# A nanobody against ribosomal protein eL18

The starting design was a 123-residue nanobody (VHH) that sat against the strands and neighbouring loops of its target, the large ribosomal subunit protein eL18 from Methanothermobacter thermautotrophicus. Every structure and binding effect described here was computed, not measured.

Target sequence: MVRKITKTNPNLIKLIRNLRKKSSQEGAAIWKDVARRLERPTRNRAAVNISKINRHSDEDETVLVPGKVLGSGNLDHRVQVVALSFSQTARDKIERAGGECLTLGKIVEENPAIKNIKIIE

Starting binder: QLQLVETGGGLVKPGGSLRLSCVVSGFPIELRAWAWVRQAPGKELEWVSSIRPRDGETYYEDSVKGRFTISTDNAKNTLYLQMSSLKPEDTAVYYCARERLFGLDSPDSYDHWGQGTQVTVSS

Folding the sequences together gives this model.
């Protein structure tokens, strides 16, 4: 009986490596912590709905989800969200509230200045 | 869908004035920060001015301070750049753009752009 084969995701492996590199270069432990959380099996990675982001964030905060952001719920304020990925519904709701989505891949690629990140999982 | 459309460019003599307009569709302008960015012939993009939505704070590149004024009219969903005391070196295509919330120092600092409007300052 052939079980579902879990492929090694080379893009995720590269991202995890680059996050550890970023942590080292900046002296910022948060990127190493995020890398560690992403090494968890997919079923144990964060899957966070808009409603949870709404409850646990204030306007103009930066929220990091070490996993996927899902579109259930409402968002009533502007928030910057960093995550591994976003459903289209989640992206639309964040944008409609005046916020912005950025993937962890883009963080590594563009290296934006981000301060006071709150992790939600 | 978000659209930005600039108007108001043209040919003007040195010392003259122009007002550029950027009409924004599909997004309330008060929810984000906006900028004017220009590109002179053969040159890189140059940030000109920005306006923040919460407090209306304005910021200007040094060479335009005192000559240019950025403003918004939220009821018309429109961004303006009032330009006065124009100089030949102000000749450029002027773009309005929505600033990203993540702080980048590059063309990637903006997530949406208008098509641009030509300003030519010449005698």
């Amino acid at each position: 009986m052939v079980r579902k084969i879990t492929k090694t995701n080379p893009n995720l492996i590269k991202l995890i490596r680059n996050l550890r590199k970023k942590s080292s270069q900046e002296g910022a432990a948060i990127w190493k912590d995020v890398a560690r959380r992403l090494e968890r099996p997919t079923r144990n990675r964060a899957a966070v709905n808009i409603s949870k982001i709404n409850r646990h964030s204030d306007e103009d905060e930066t929220v990091l989800v070490p996993g996927k952001v899902l579109g259930s719920g409402n968002l009533d304020h502007r928030v910057q969200v960093v995550a591994l990925s976003f459903s289209q519904t989640a992206r639309d709701k964040i944008e409609r509230a005046g916020g912005e989505c950025l993937t962890l891949g883009k963080i590594v690629e563009e290296n934006p200045a981000i301060k006071n990140i709150k992790i939600i999982e | 869908q978000l659209q930005l459309v600039e108007t108001g460019g043209g040919l003007v003599k040195p010392g003259g004035s122009l007002r550029l307009s950027c009409v924004v569709s599909g997004f309330p302008i008060e929810l984000r920060a906006w900028a004017w960015v220009r590109q002179a012939p053969g040159k890189e993009l140059e940030w000109v001015s920005s306006i923040r939505p919460r407090d209306g704070e304005t910021y200007y590149e040094d060479s335009v301070k005192g000559r240019f004024t950025i403003s918004t009219d939220n009821a018309k969903n429109t961004l303006y750049l009032q330009m006065s005391s124009l100089k030949p070196e102000d000749t450029a295509v002027y773009y309005c753009a929505r600033e990203r919330l993540f702080g980048l120092d590059s063309p990637d600092s903006y997530d949406h752009w208008g098509q641009g409007t030509q300003v030519t300052v010449s005698s």

Residues are numbered sequentially along each chain, with no antibody numbering scheme. The binder's third binding loop, CDR3, made most of the contacts: its Leu101 and Phe102 lay across the target's strands, while its Arg98 and Arg100 paired with target glutamates. CDR1 rested around target Gly98. Each step altered the best design so far, called the baseline, and was compared with it.

## CDR3 and the target's strands

Step 1 made the change F102I. The binder's Phe102 had rested against target Gln80, Val82, Glu100, Leu102 and Ile114. Predicted binding was essentially unchanged, and the baseline stayed. Isoleucine lost target Val82 but reached Pro112 and made a backbone hydrogen bond to Glu100. Other contacts dropped away, including the salt bridge from binder Arg100 to target Glu100, so gains and losses may have cancelled.

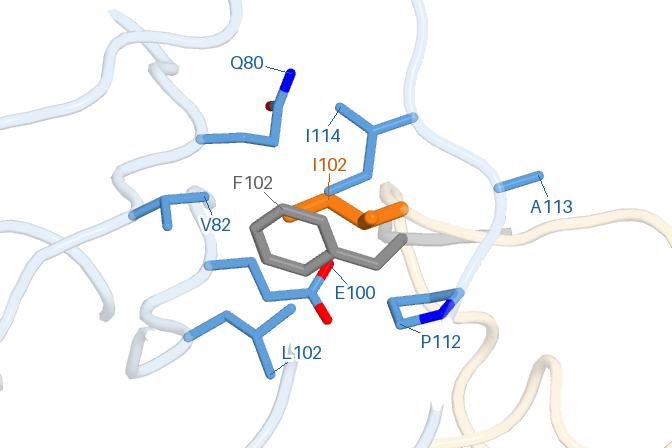
F102I, with the old side chain gray, the new one orange, and target residues including Gln80, Val82, Leu102 and Ile114 blue. In every panel, a dashed line is a polar contact in that particular model; some don't hold up in repeat predictions, and the text doesn't count them.

Step 2, L104W, enlarged a binder leucine that had touched target Glu110 and Pro112. The change was predicted to be tolerated but was not kept. The tryptophan could not be placed reliably, so its contacts were unknown.

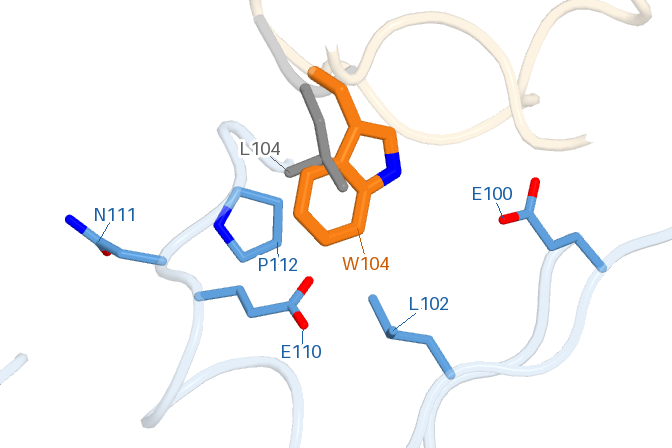
L104W beside target Glu100, Leu102, Glu110, Asn111 and Pro112.

Step 3 combined R32H and R100Y. Both binder arginines had formed salt bridges with target Glu100; Arg32 also met target Gly98 and Gly99, and Arg100 paired with target Glu110. The variant ranked lower, and its position on the target was uncertain. Losing positive charge beside an acidic surface was a plausible cause, though neither change could be blamed alone.

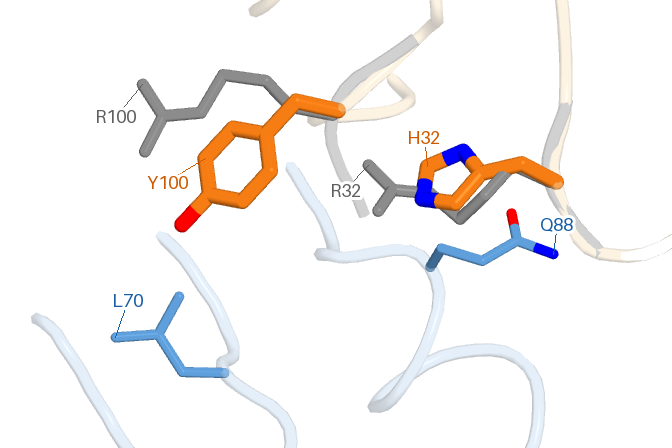
R32H and R100Y, with the old binder laid onto the new pose and target Leu70 and Gln88 drawn.

Step 4, G103N, added a side chain to a binder glycine whose backbone had hydrogen-bonded to that of target Ala113. This was predicted to boost binding and became the baseline. Asparagine made the same bond, so its contacts did not explain the gain. It may have steadied the loop, since glycine is unusually flexible.

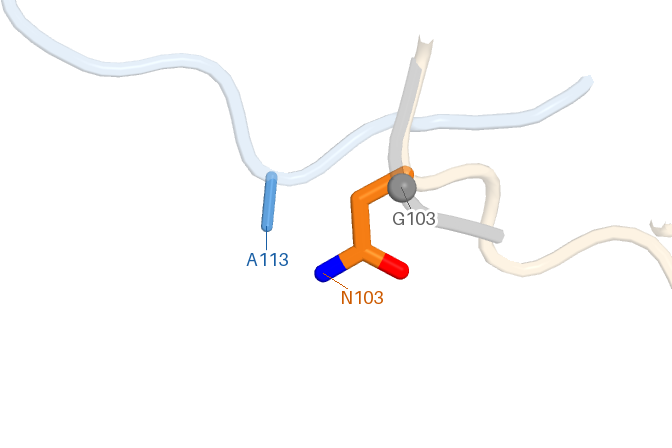
G103N next to target Ala113.

Step 5 tried F102I with binder Asn103 in place. Phe102 had the same target neighbours as before, plus a backbone hydrogen bond to target Glu100. This time the change was predicted to be severely damaging, and no dependable bound arrangement emerged. Perhaps the altered loop accommodated a beta-branched residue less easily. A change tolerated on one baseline need not be tolerated on the next.

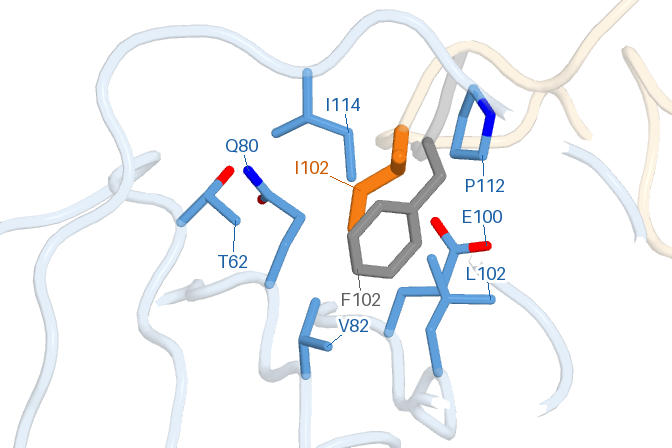
F102I among target residues including Thr62, Gln80, Val82, Leu102 and Ile114.

## The three loops around target Arg78 and Glu95 to Glu100

Step 6 introduced P53V in CDR2, where the proline had no lasting contact with the target. It was predicted to be harmless but was not adopted. Valine also stayed clear of the target. Elsewhere, binder Leu101 gained a backbone hydrogen bond to target Gln80 and binder Arg54 met target Glu59, possibly offset by binder Arg100 nearing the positive target Lys106.

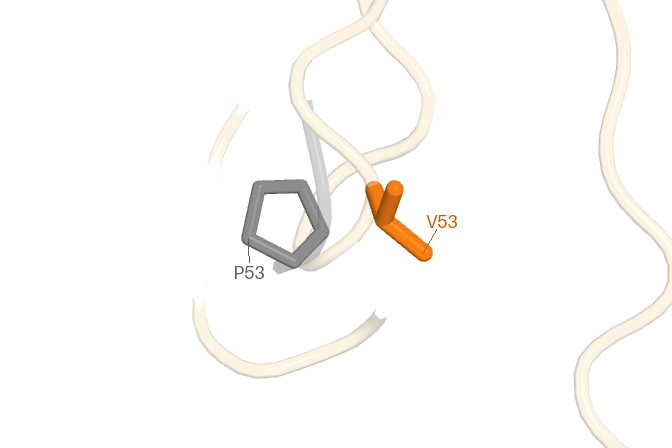
P53V, with no target residue close enough to draw.

Step 7, F27Y, added a hydroxyl to a CDR1 ring that had leaned on target Gly98. The design ranked about level with the baseline, which was retained. Tyrosine traded that contact for a hydrogen bond to the backbone of target Glu95. Such a bond may gain little, because both partners give up bonds to water to form it.

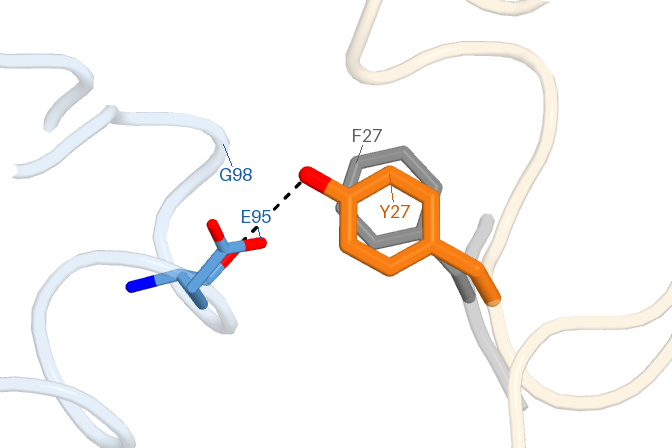
F27Y near target Glu95 and Gly98.

In step 8 the change was L101N. The binder's leucine had nestled against target Arg78, Gln80, Gly99 and Glu100, with a backbone hydrogen bond to that glutamate. Predicted binding was sharply reduced, and the complex could not be modelled with confidence. Long polar side chains have hydrocarbon stems, and leucine probably covered these better than a polar amide could.

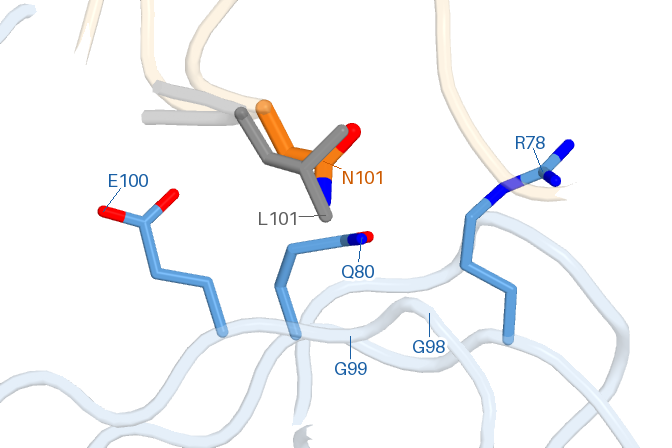
L101N with target Arg78, Gln80, Gly98, Gly99 and Glu100.

Step 9 paired F27Y with E57S. Binder Phe27 had touched target Gly98, while Glu57 in CDR2 had no consistent target partner. The pair was predicted to be advantageous and joined G103N in the baseline. Tyr27 both hydrogen-bonded to the backbone of target Glu95 and lay against that residue; Ser57 made no regular contact. Since F27Y alone had been neutral, the gain seemed to need E57S, by itself or in combination. Removing a negative charge may have suited this largely acidic site.

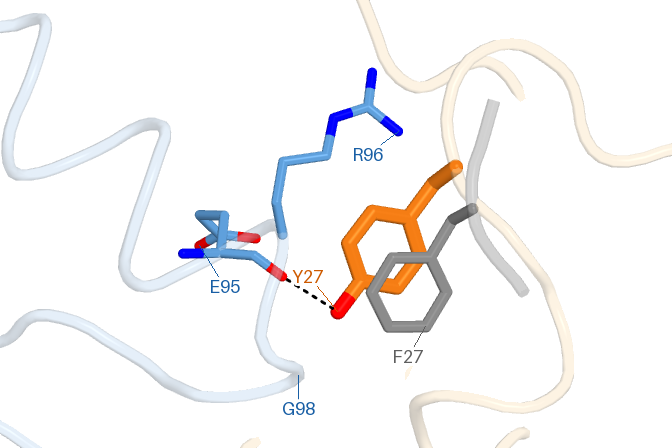
F27Y beside target Glu95, Arg96 and Gly98.

Step 10 brought together G26Q and R100H. Binder Gly26 had only grazed target Arg96, and binder Arg100 had lain against target Glu100. The changes were predicted to be tolerated and were not carried forward. Gln26 found no stable partner, while His100 touched and hydrogen-bonded to target Glu100, suggesting that a hydrogen-bond donor could stand in for arginine here.

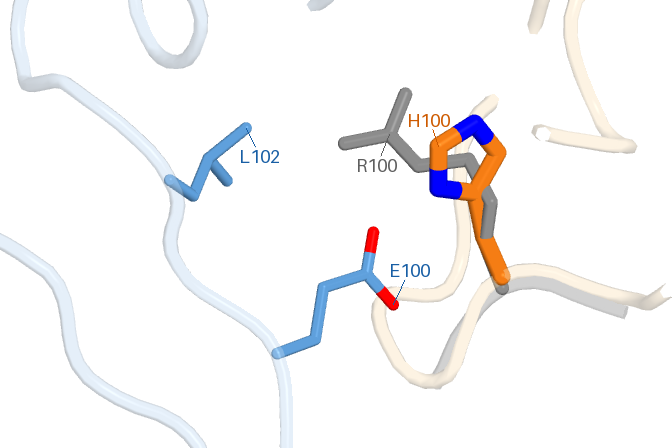
R100H with target Glu100 and Leu102.

Step 11, E30D, shortened an acidic CDR1 residue that had no persistent target contact. Predicted binding was about unchanged, and the baseline stood. Aspartate kept the charge and likewise stayed off the target, which probably accounted for the result, despite new contacts elsewhere such as binder Pro28 against target Arg96.

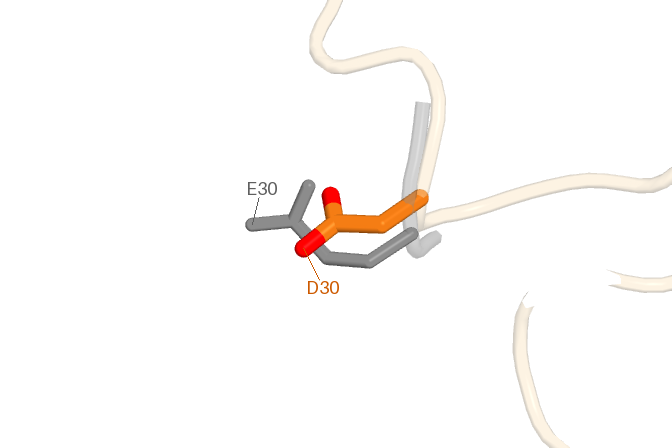
E30D, with no target residue near enough to show.

Step 12 made R98Y and S106R in CDR3. Arg98 had formed a salt bridge with target Glu95, and Ser106 had just brushed target Glu110. Together they were predicted to diminish binding greatly, leaving the binder's placement in doubt. Tyrosine cannot form that salt bridge, which offered a likely explanation, but this step did not separate the two changes.

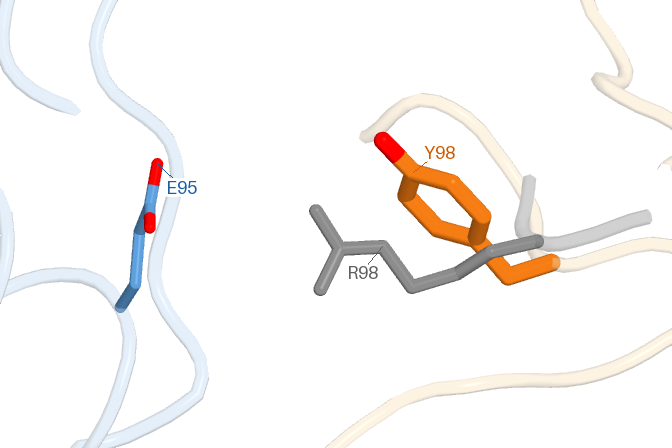
R98Y near target Glu95.

## The target's C-terminal stretch and the CDR2 edge

Step 13 was L104F. In this baseline, binder Leu104 no longer held a regular contact with the target. The change was predicted to be helpful and was carried forward. Phenylalanine settled against target Leu102, Glu110 and Pro112, and binder Leu101 gained a backbone hydrogen bond to target Gln80. The ring apparently reached a surface that leucine missed. Tryptophan had brought no gain on the starting design, so shape or loop context probably mattered beyond bulk.

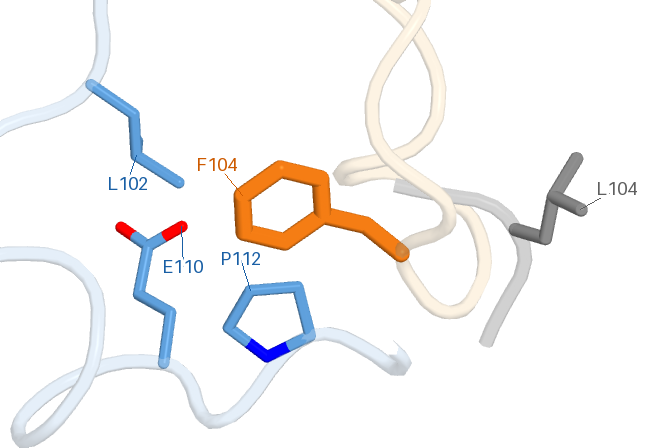
L104F with target Leu102, Glu110 and Pro112.

Step 14, R54K, replaced a CDR2 arginine that had bridged to target Glu59 and Asp60 while lying against the similarly charged target Arg78. It ranked about the same and was not kept. Lysine retained the bridge to Glu59 but lost Asp60, suggesting that either positive side chain sufficed at this edge.

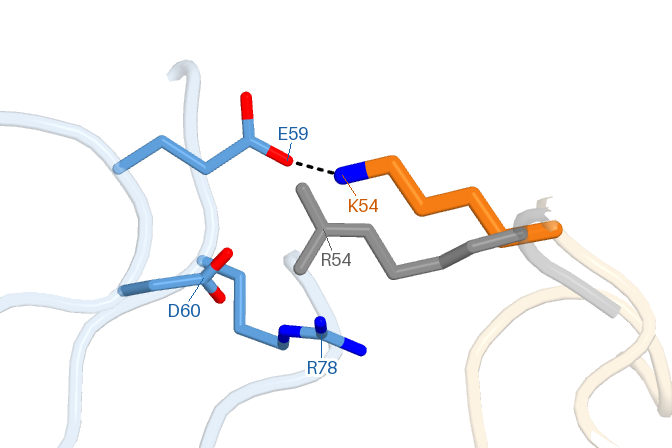
R54K near target Glu59, Asp60 and Arg78.

Step 15 tested N103L. The binder's asparagine had rested on target Ala113 and shared a backbone hydrogen bond with it. Predicted binding was probably reduced, so asparagine stayed. Leucine preserved the bond but not the packing, and binder Tyr27 and Arg100 lost packing too. This hinted that asparagine offered something more specific than the removal of glycine.

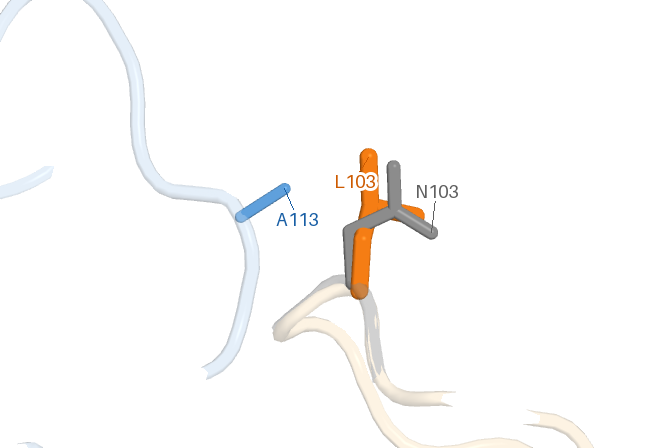
N103L next to target Ala113.

## The centre and base of CDR3

Step 16 combined F102R and D111Y. Binder Phe102 had occupied the patch around target Val82, Leu102 and Ile114, and binder Asp111 had sat near another negative charge, target Glu100. The variant ranked far lower, with no trustworthy binding geometry. Placing a charge on a nonpolar patch may have been costly, although either change could have been responsible.

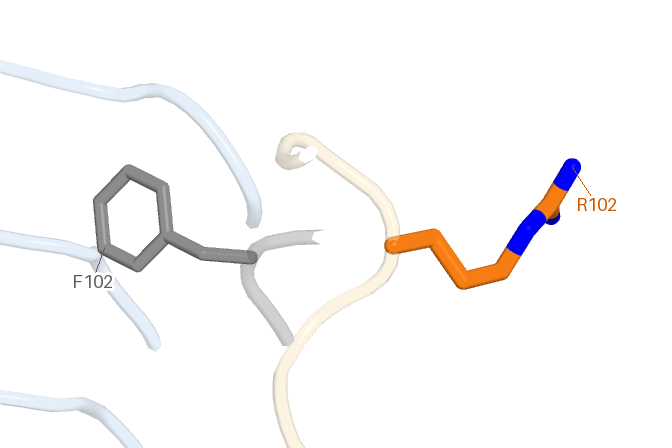
F102R, with the old binder laid onto the new pose and no target residue close enough to draw.

Step 17, F102H, put a smaller, more polar ring in place of the phenylalanine covering that same patch. It was predicted to be very harmful, and the histidine's contacts could not be established. Aromatic character alone was apparently insufficient: the patch seemed to favor a ring that was also large and hydrophobic.

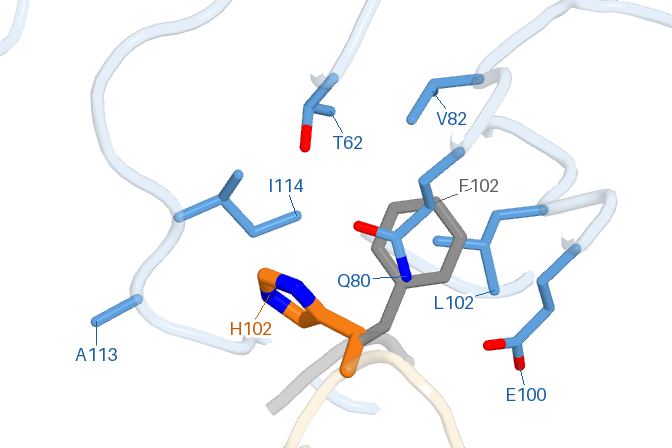
F102H among target residues including Gln80, Val82, Glu100, Leu102 and Ile114.

Step 18, R98N, replaced the binder arginine that had paired with target Glu95. Predicted binding was greatly reduced, and the bound arrangement was unclear. Asparagine is short and neutral, so loss of the salt bridge was the likely cause, consistent with step 12.

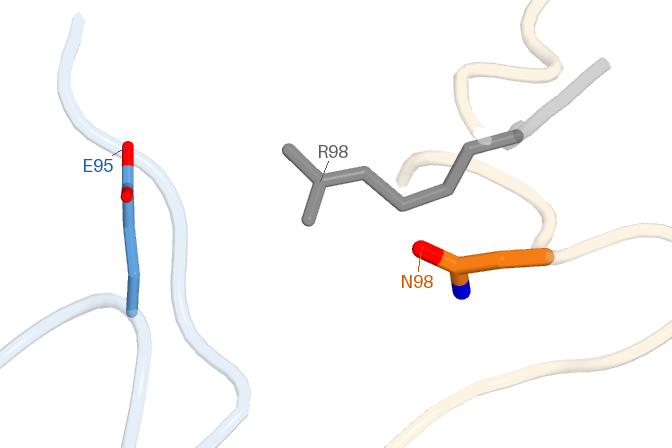
R98N near target Glu95.

Step 19, D111K, reversed the charge of the binder aspartate near target Glu100. The change was predicted to be strongly damaging. Lysine found no lasting target partner, and binder Arg54 shifted its packing from target Arg78 to Glu59. The contacts did not explain so large a loss, especially as apparent repulsions had disappeared. Asp111 may have supported the shape of CDR3 from within the binder.

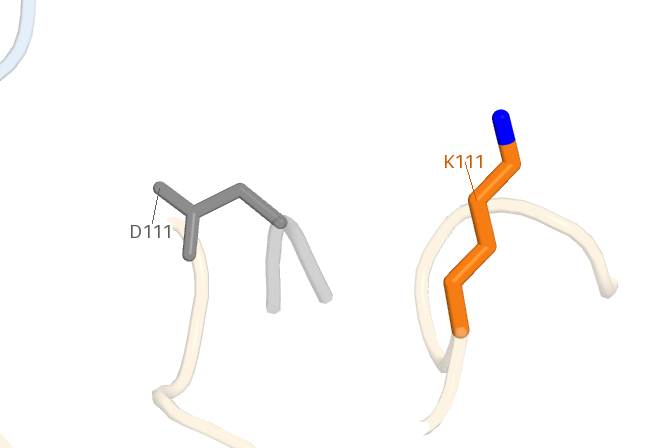
D111K, with the old binder laid onto the new pose and no target residue near enough to show.

## The whole interface

The best design carried F27Y, E57S, G103N and L104F. It ranked far higher than the start, and its interface was predicted with moderate confidence.

Final binder: QLQLVETGGGLVKPGGSLRLSCVVSGYPIELRAWAWVRQAPGKELEWVSSIRPRDGSTYYEDSVKGRFTISTDNAKNTLYLQMSSLKPEDTAVYYCARERLFNFDSPDSYDHWGQGTQVTVSS

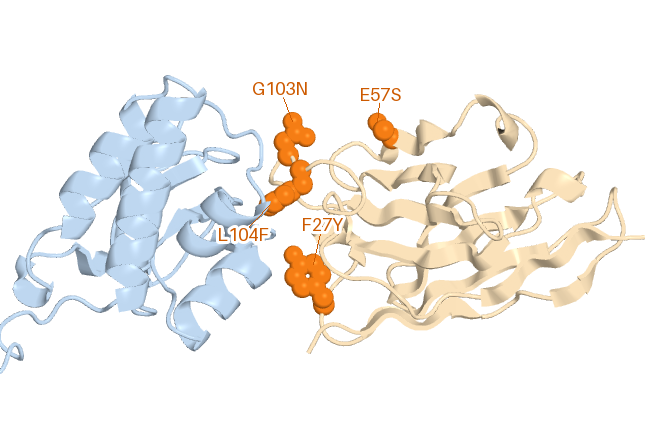
The whole final complex, with the target pale blue, the binder pale orange, and side chains that differ from the start as orange spheres.

The predictions favored a hydrophobic centre in the binder's CDR3: Leu101 across target Arg78, Gln80 and Glu100, Phe102 on target Val82, Leu102 and Ile114, and Phe104 reaching target Pro112. At binder position 103, whose backbone bonded to target Ala113, they preferred asparagine to glycine and probably to leucine.

Around that centre, they favored positive or hydrogen-bonding partners for the target's acidic residues, most clearly binder Arg98 for target Glu95. Binder Arg32 and Arg100 paired with target Glu100, though histidine was tolerated at binder position 100, as was lysine at 54. The binder's Tyr27 and Ser57 were favored together.

The changes to avoid, by these predictions, were polar residues at binder positions 101 and 102, loss of Arg98, and replacing Arg32 and Arg100 together. They also favored keeping the binder's Asp111, even though its charge looked mismatched to the target.